Mutating a nanobody against a cyanobacterial response regulator

The target is a response regulator from Cyanophyceae, possibly a single domain of it: MITVLVIEDNLDFQKVLVTWLYLENFFVLTAENGAVGLQMIRTEQPDMVLCDLHMPILNGMSLLKLIRQEPKIASTFFFIMTAGCEDAAYQEAQRYRVDGWIDKSRIWERIPEIIAGRFR

The starting binder is a nanobody, numbered sequentially along its chain: QVQLVESGGGLVRTGGSLRLSCAASGSLSDEYVVKWYRQAPGLQREWIATITDLRPPKYASSVEGRFTGSRENEETVYLYLNNLEPEDTAVYYCEVFDVERLERYWGQGTQVTVSS

Structure prediction before any mutation:
């Protein structure tokens, strides 16, 4: 069973995404900000992380950078979710080897594609 | 604190039927999802059914057509096991996901034994 960590501060979107993942038979963990998310990555070592770009406390870009610098979790399968066009942030994420960049409006089709490409 | 109790297991002959129940020991939100699993000795836990008001019920191919899940009241979910075979012998578990709280709860399981 694939474990997905959802890091998202918008609780309405988090609820929808988590419920969808649960119905698709993923094991789902949640964090409301990047700081909680980082601790969960360290302790739970999820198979996949879906992280919002913009969050209070510790944002998705900062979390990505921290993860990539910490040897035991540096290879975390990490995706940034965004609602809009963010060319500069996208280029920065690529420098830190983000595993993907997901438009939230297309997340329902993107997750199955990612899973099929990685966990088959 | 919600705890789940599965019940209704027992010994039954091949071709027989049982009704399992999954009861919450606390309040659940109005929207929740129930999954049924089973684990035979020496095997991995197997998903067998998902029962929810959000989608049509889904069943594993190994039990489809023989097992039926139902939410007949707000506190109890049933799994009707029909045309039981010896390979259905397992401990049966329910798992409940509370959609509003984003919390999962598990039971301790109920033993089903199907004799030849």
């Amino acid at each position: 069973m694939i474990t997905v960590l959802v890091i998202e501060d918008n609780l309405d979107f988090q609820k929808v995404l988590v419920t969808w993942l649960y119905l698709e038979n993923f094991f789902v963990l949640t964090a409301e900000n990047g700081a909680v998310g980082l601790q969960m990555i360290r302790t739970e070592q999820p198979d996949m992380v879906l992280c919002d770009l913009h969050m209070p406390i510790l944002n998705g870009m900062s979390l990505l950078k921290l993860i990539r610098q910490e040897p035991k979790i540096a290879s975390t399968f990490f995706f940034i979710m965004t609602a809009g066009c963010e060319d500069a942030a996208y280029q920065e994420a690529q420098r830190y080897r983000v595993d993907g960049w997901i438009d939230k409006s297309r997340i329902w089709e993107r997750i199955p594609e990612i899973i099929a490409g990685r966990f088959r | 604190q919600v705890q789940l109790v599965e019940s209704g297991g027992g010994l039954v002959r091949t071709g027989g039927s049982l009704r399992l129940s999954c009861a919450a020991s606390g309040s659940l939100s109005d929207e929740y999802v129930v999954k049924w699993y089973r684990q035979a000795p020496g095997l991995q836990r197997e998903w067998i059914a998902t029962i929810t008001d959000l989608r049509p019920p889904k069943y594993a191919s190994s039990v489809e057509g023989r097992f039926t899940g139902s939410r007949e009241n707000e506190e109890t979910v049933y799994l009707y096991l029909n045309n039981l075979e010896p390979e259905d012998t397992a401990v049966y578990y329910c798992e409940v996901f509370d959609v509003e709280r984003l919390e999962r709860y598990w039971g301790q399981g109920t033993q089903v034994t199907v004799s030849s």

Every structure and every effect on binding here is computed, not measured.

What do L54I and R55P, both in the binder's CDR2, do to complex formation with the target?

Prediction: Complex formation is disfavoured. In the starting design, both residues rest against target L23, and R55 also forms a salt bridge with target E24. The variant cannot be placed on the target with confidence. Proline removes the charge and restricts the backbone, either of which could unsettle the loop, although its effect cannot be separated from that of L54I. The starting design is the incumbent.

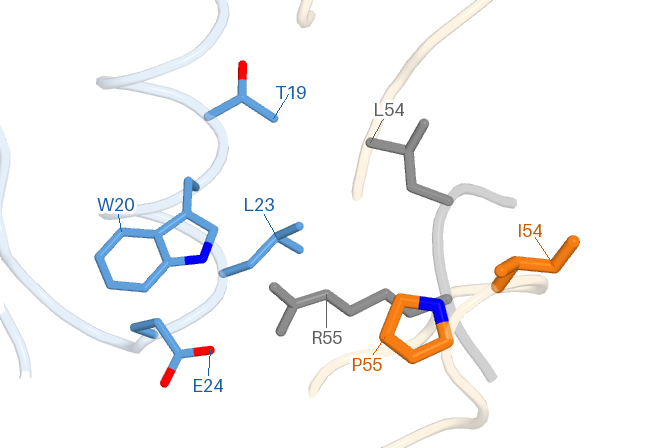
R55P and L54I near target T19, W20, L23 and E24, with old side chains in gray, new ones in orange and target residues in blue. Only one of the repeated predictions is pictured each time, with dashes for its possible hydrogen bonds; the text goes by what most predictions agree on, which may be fewer bonds.

After E31I and V34L in CDR1 and T52S in CDR2, does binding go down?

Prediction: Yes, it goes down, and the model finds no dependable pose. Binder E31 and V34 have no lasting contact with the target in the incumbent, and T52 only grazes target L23, so the contacts do not explain the loss. An indirect effect on loop shape is possible. The incumbent stays.

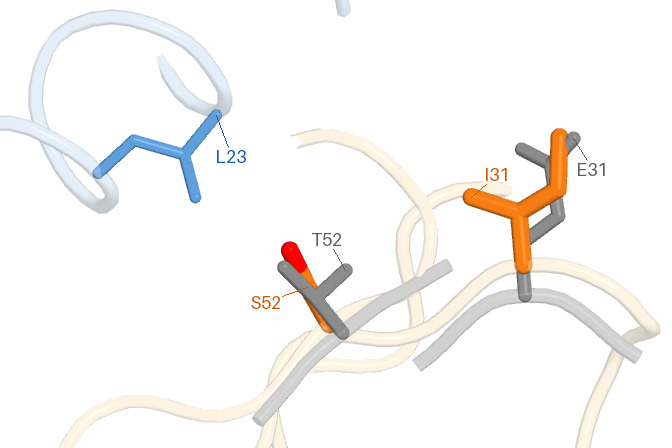
T52S and E31I, shown with target L23.

Is the combination of T50S and L54G in CDR2 with L102M in CDR3 harmful or helpful?

Prediction: Harmful, apparently, and the variant's position on the target is uncertain. In the incumbent, binder T50 brushes target L23 and N25, L54 lies against target L23, and L102 meets target K15 and V18. Glycine removes a hydrophobic side chain altogether, and methionine is more flexible than leucine. Both could loosen the fit, but neither is tested alone. The mutations are dropped.

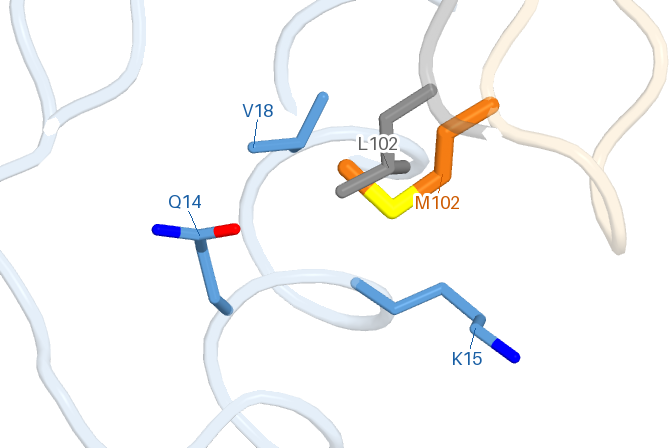
L102M beside target Q14, K15 and V18.

What is the call on F97I and R104I in CDR3: keep, cut or indifferent?

Prediction: Cut; modelled binding worsens. Binder F97 covers target V18, T19 and Y22, while R104 lies along target Y22 and F27 and hydrogen bonds to the backbone of target V28. The variant has no reliable pose. Isoleucine offers neither a flat ring nor a long hydrogen-bonding arm, so the pair probably weakens the grip around target Y22.

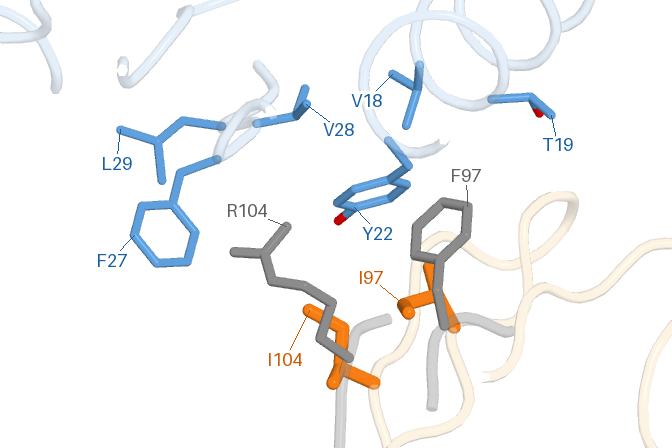
R104I and F97I among target V18, T19, Y22, F27 and V28.

Can the variant with K35S in CDR1 and R55F in CDR2 out-bind the incumbent?

Prediction: Yes, by a wide margin. Binder K35 gives up its contact with target Y22 and its hydrogen bonds to target N25 and the Y22 backbone, and the serine makes no steady contact in their place. At binder position 55, the salt bridge to target E24 goes, but the new phenylalanine spreads across target V16, T19, W20 and L23, where arginine leaned only on L23.

The pose also shifts. Binder L54 now reaches target V16 and T19, and T52 settles against target L23, while V33 leaves target L23 and both F97 and V99 leave target T19. A plausible reading is that covering this largely hydrophobic helical surface is worth more than the lost polar bonds, with the smaller serine perhaps allowing the move. The two mutations share the credit, and both pass into the new incumbent.

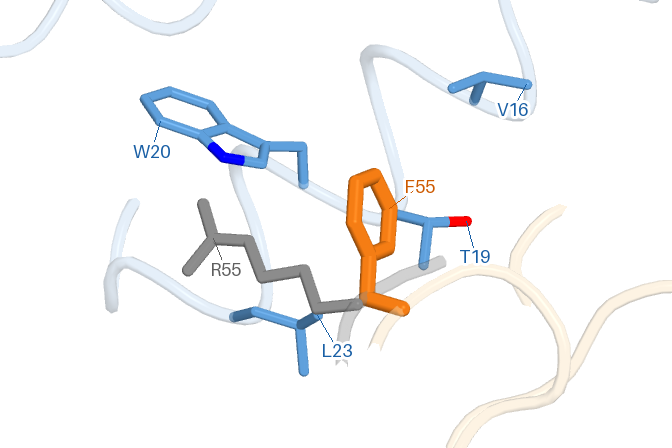
R55F against target V16, T19, W20 and L23, with the earlier binder laid onto the variant's pose.

How do L54V in CDR2 and F97M in CDR3 affect complex formation?

Prediction: Complex formation is strongly disfavoured, and no convincing arrangement emerges. In the incumbent, binder L54 touches target V16 and T19, and F97 sits against target Y22. Valine shortens the first side chain and methionine takes the ring from the second. Greasiness alone seems insufficient, and reach or shape probably matters at one or both sites. The incumbent is unchanged.

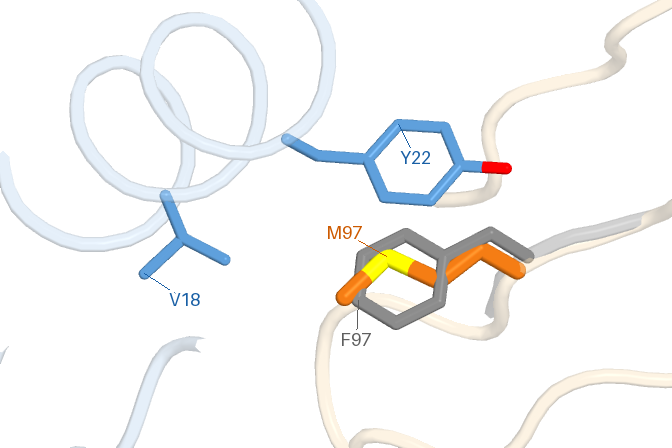
F97M next to target V18 and Y22.

With F55P in CDR2 and L102I in CDR3, does binding drop?

Prediction: Yes, it drops sharply, and the pose becomes unreliable. Proline cannot span the patch of target V16, T19, W20 and L23 that binder F55 covers. That is the likelier cause, though L102I also reshapes a side chain that now rests on target L29. Neither mutation is kept.

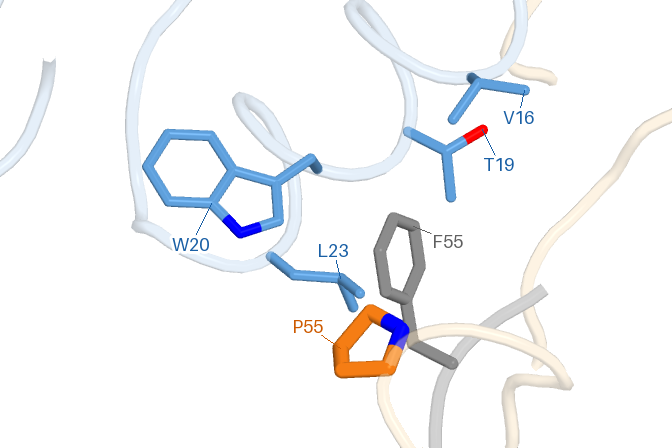
F55P near target V16, T19, W20 and L23, with the variant laid onto the incumbent's pose.

Do T52N and L54I in CDR2, together with R104K in CDR3, harm or help?

Prediction: They appear to help. Binder N52 only skims target T19 and L23, where threonine sat firmly against L23, and I54 keeps leucine's contacts with target V16 and T19. Binder K104 lies against target Y22, which arginine had only grazed since the pose shifted. A better fit of lysine's hydrocarbon stem against that ring may contribute, but no mutation is isolated. All three are carried into the new incumbent.

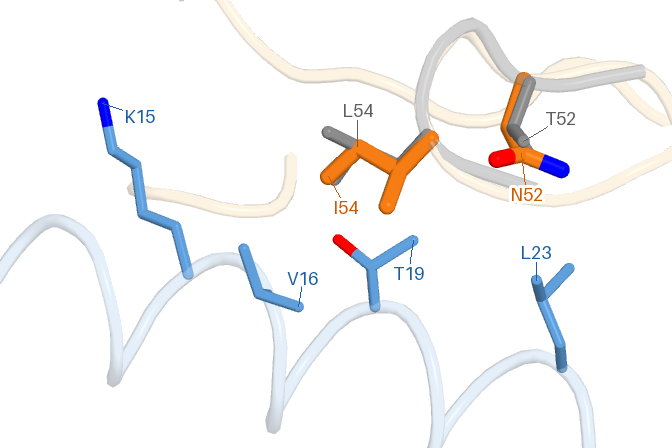
L54I and T52N beside target K15, V16, T19 and L23.

Should E31I in CDR1 and F55Y in CDR2 be kept, cut or treated with indifference?

Prediction: Cut; computed binding is much worse. Binder position 31 is at the fringe of target K15 and T19 with either side chain. Binder Y55 still meets target T19, W20 and L23, but its contact with target V16 becomes a hydrogen bond to that residue's backbone. Burying a hydroxyl means stripping water from it, and the new bond may not repay that cost. The loss of negative charge at binder position 31, near target K15, could also count.

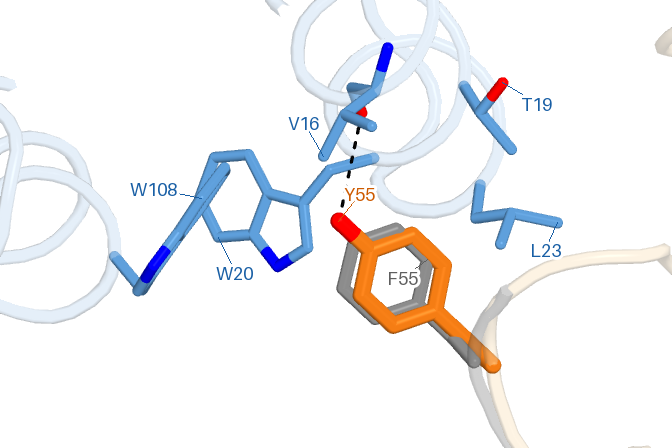
F55Y among target V16, T19, W20 and L23.

Can a variant carrying E95Q and F97M in CDR3 bind better than the incumbent?

Prediction: No, it falls far short, with no trustworthy pose. Both mutations bear on target Y22: binder E95 hydrogen bonds to it, and F97 lies against it and target V18. Glutamine is a weaker hydrogen-bond acceptor than charged glutamate, and methionine lacks an aromatic face, so the hold on the tyrosine probably suffers. The incumbent stands.

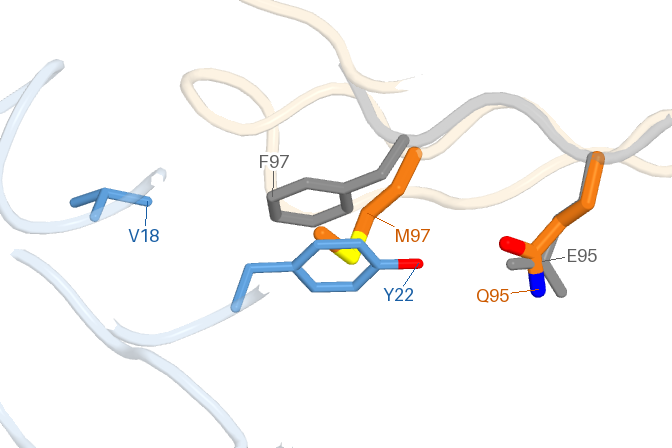
F97M and E95Q near target V18 and Y22, with the variant laid onto the incumbent's pose.

What happens to complex formation with V34A in CDR1 and L102V and K104R in CDR3?

Prediction: It is heavily disfavoured. Binder L102 rests on target T30, whereas the shorter valine only brushes target V28 and T30. Going back to arginine at binder position 104 makes the contact with target Y22 a glancing one again. Looser CDR3 packing fits the result. Binder position 34 stays clear of the target, although alanine there might disturb the nanobody's own core. None of these is retained.

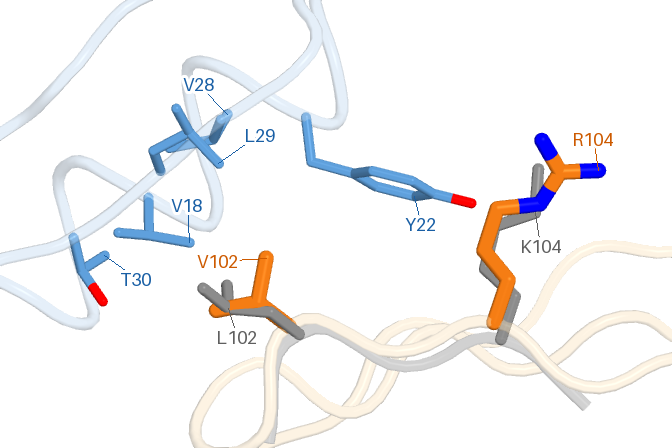
L102V and K104R with target V18, Y22, V28, L29 and T30.

Does binding fall after the CDR3 mutations F97L and K104I?

Prediction: Yes, steeply, and the model cannot settle on a pose. Binder F97 contacts target V18 and Y22, and K104 also flanks that tyrosine. As with the earlier F97I and R104I pair, replacing the ring and the long basic side chain with branched hydrocarbons seems to suit this site poorly. The incumbent remains.

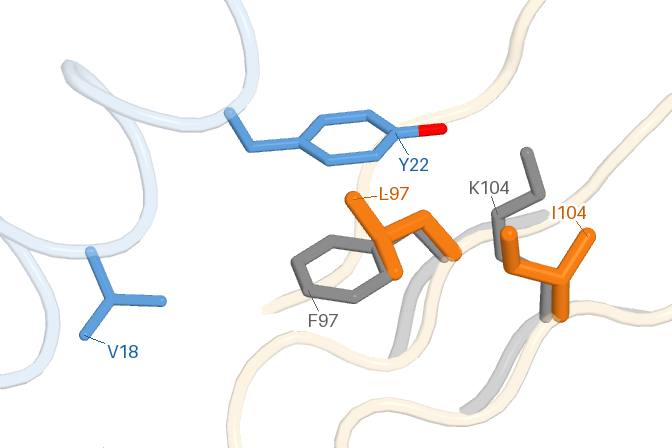
F97L and K104I near target V18 and Y22, with the variant laid onto the incumbent's pose.

Is pairing I54L in CDR2 with E100R in CDR3 harmful or helpful?

Prediction: Helpful, it seems. The restored binder L54 touches target V16 and T19, just as isoleucine did. Binder E100 loses its salt bridge to target K15, and arginine puts a like charge close to that lysine. However, R100 still lies along target K15 and extends to target L11, both touching it and hydrogen bonding to its backbone. Meanwhile, binder D30 takes up a salt bridge with target K15, and binder E31 closes against the same lysine. The added reach and the replacement charge partner may outweigh the repulsion, though I54L could contribute too. This variant becomes the incumbent.

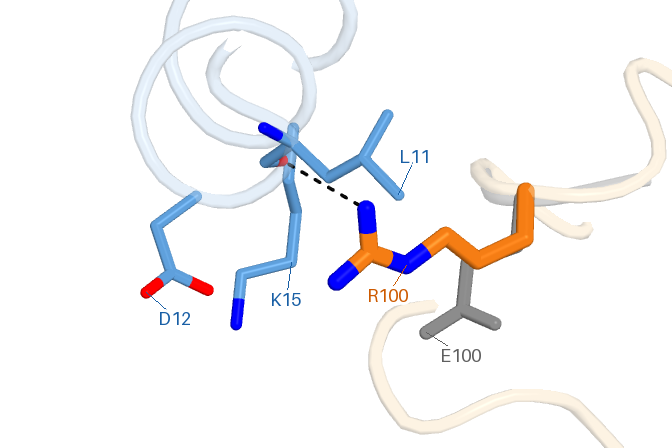
E100R beside target L11, D12 and K15.

Keep, cut or indifferent: where do the CDR1 mutations E31D and V33L belong?

Prediction: Cut; binding is expected to worsen greatly. Binder D31 keeps the contact with target K15 and adds a salt bridge to it. Binder L33 adds target T19 to valine's contacts with target Y22 and L23, and binder T50 comes against target L23. Against these gains, binder D30 loses its bridge to target K15, and R100 no longer rests on target L11. The salt bridge has thus only moved, and the bulkier leucine may nudge the loops, but the contacts do not fully explain so large a fall.

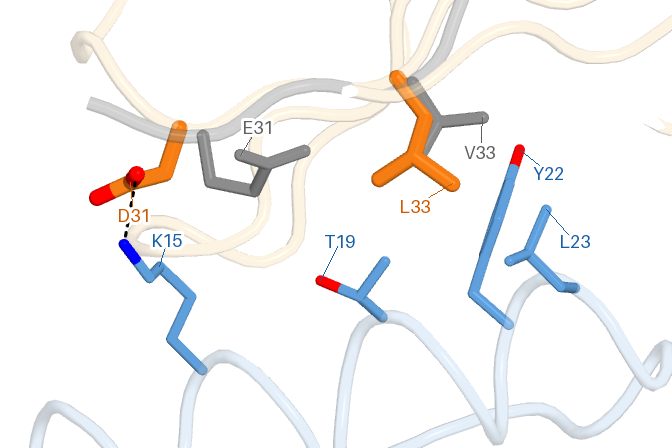
V33L and E31D with target K15, T19, Y22 and L23.

Can S35K in CDR1 and F55R in CDR2 give tighter binding than the incumbent?

Prediction: No, the variant falls well short, by a large margin, and lacks a credible pose. These mutations restore the starting residues. Arginine replaces the ring that covers target V16, T19, W20 and L23, and a long lysine returns where binder S35 makes no regular contact. The result supports the value of S35 and F55 as a pair, without separating them, and both stay.

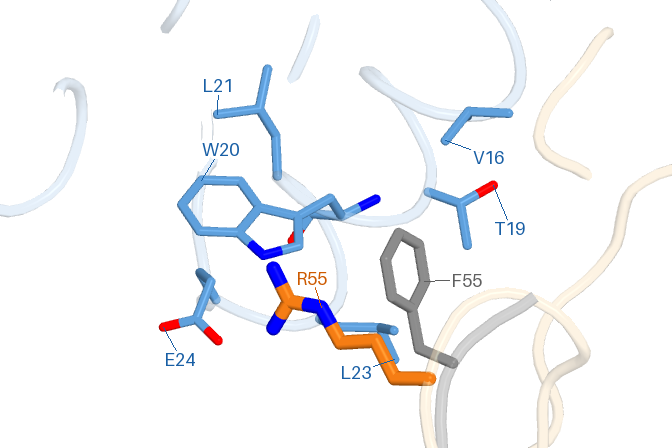
F55R near target V16, T19, W20, L23 and E24, with the variant laid onto the incumbent's pose.

How does complex formation respond to E31I in CDR1 with R100E and L102I in CDR3?

Prediction: It is disfavoured. Binder I31 still touches target K15. Binder E100 regains its salt bridge to that lysine but loses arginine's hold on target L11, and the bridge from binder D30 disappears. Binder I102 only skims target V18, V28 and T30, where leucine sat against target L29 and T30, although binder F97 picks up target V18. Restoring the opposite charge apparently does not make up for the other changes, and the incumbent stays.

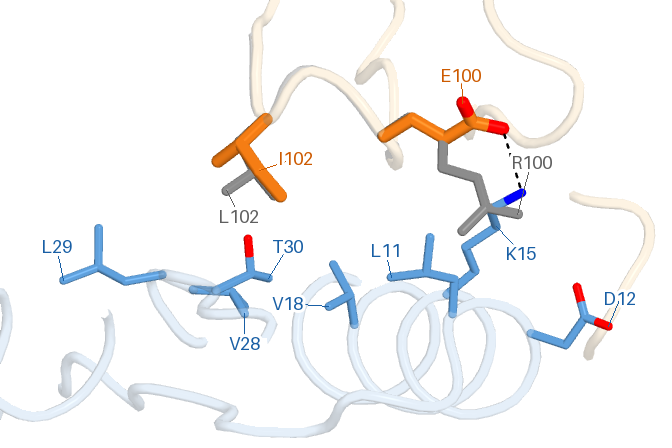
R100E and L102I among target L11, K15, V18, V28, L29 and T30.

After L54I in CDR2 and F97W and K104M in CDR3, does binding go down?

Prediction: Yes, a long way, and the variant's placement is doubtful. Isoleucine at binder position 54 has already been accommodated against target V16 and T19, so suspicion falls on binder positions 97 and 104, which both contact target Y22. Tryptophan may be too bulky there, and methionine keeps much of lysine's length but loses its charge. The variant is discarded.

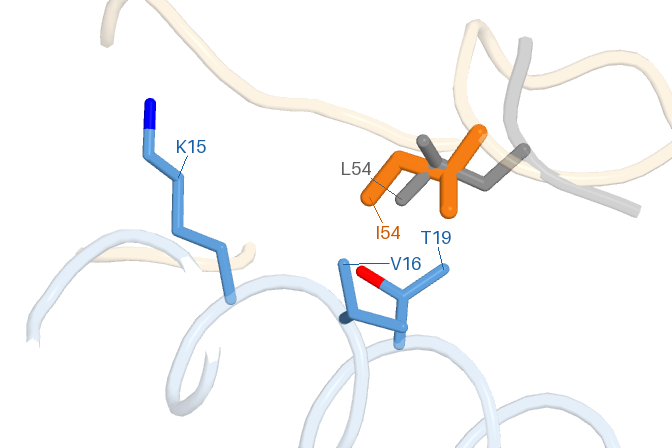
L54I beside target K15, V16 and T19.

The best design overall carries K35S, T52N, R55F, E100R and R104K. It is predicted to bind far better than the starting design, with a confidently modelled interface.

Its sequence is: QVQLVESGGGLVRTGGSLRLSCAASGSLSDEYVVSWYRQAPGLQREWIATINDLFPPKYASSVEGRFTGSRENEETVYLYLNNLEPEDTAVYYCEVFDVRRLEKYWGQGTQVTVSS

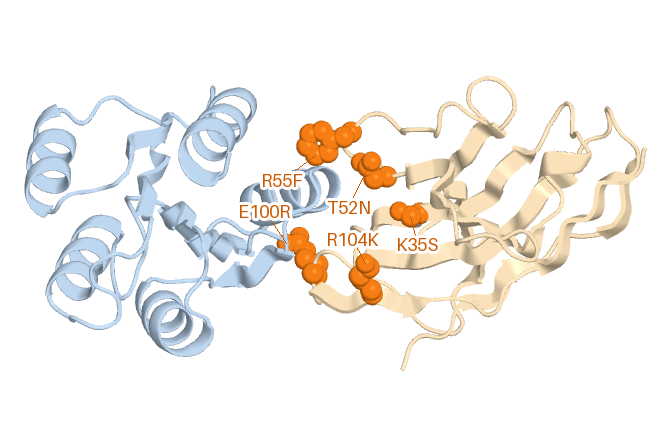
The whole final complex, with the target in pale blue, the binder in pale orange and the side chains that differ from the start as orange spheres.

The predictions favour a binder that covers the target's helical face with well-fitted hydrophobic side chains. Target V16, T19, W20 and L23 are best served by phenylalanine at binder position 55, in company with a small serine at 35. Leucine or isoleucine fits at 54, and binder K58 pairs with target E24 alongside. Target Y22 is best surrounded by binder V33, the ring of F97, the stem of K104 and a hydrogen bond from E95. Near target K15, the preferred arrangement has binder D30 supplying the opposite charge, E31 and V99 making close contact, and a long R100 reaching target L11. Leucine at binder position 102 extends the interface to target L29 and T30.

The predictions argue against proline, tyrosine or arginine at binder position 55, against shortening 54, and against replacing F97 or L102, although each of these was tried alongside other mutations. They also give little reason to chase a salt bridge or hydrogen bond at the expense of snug packing.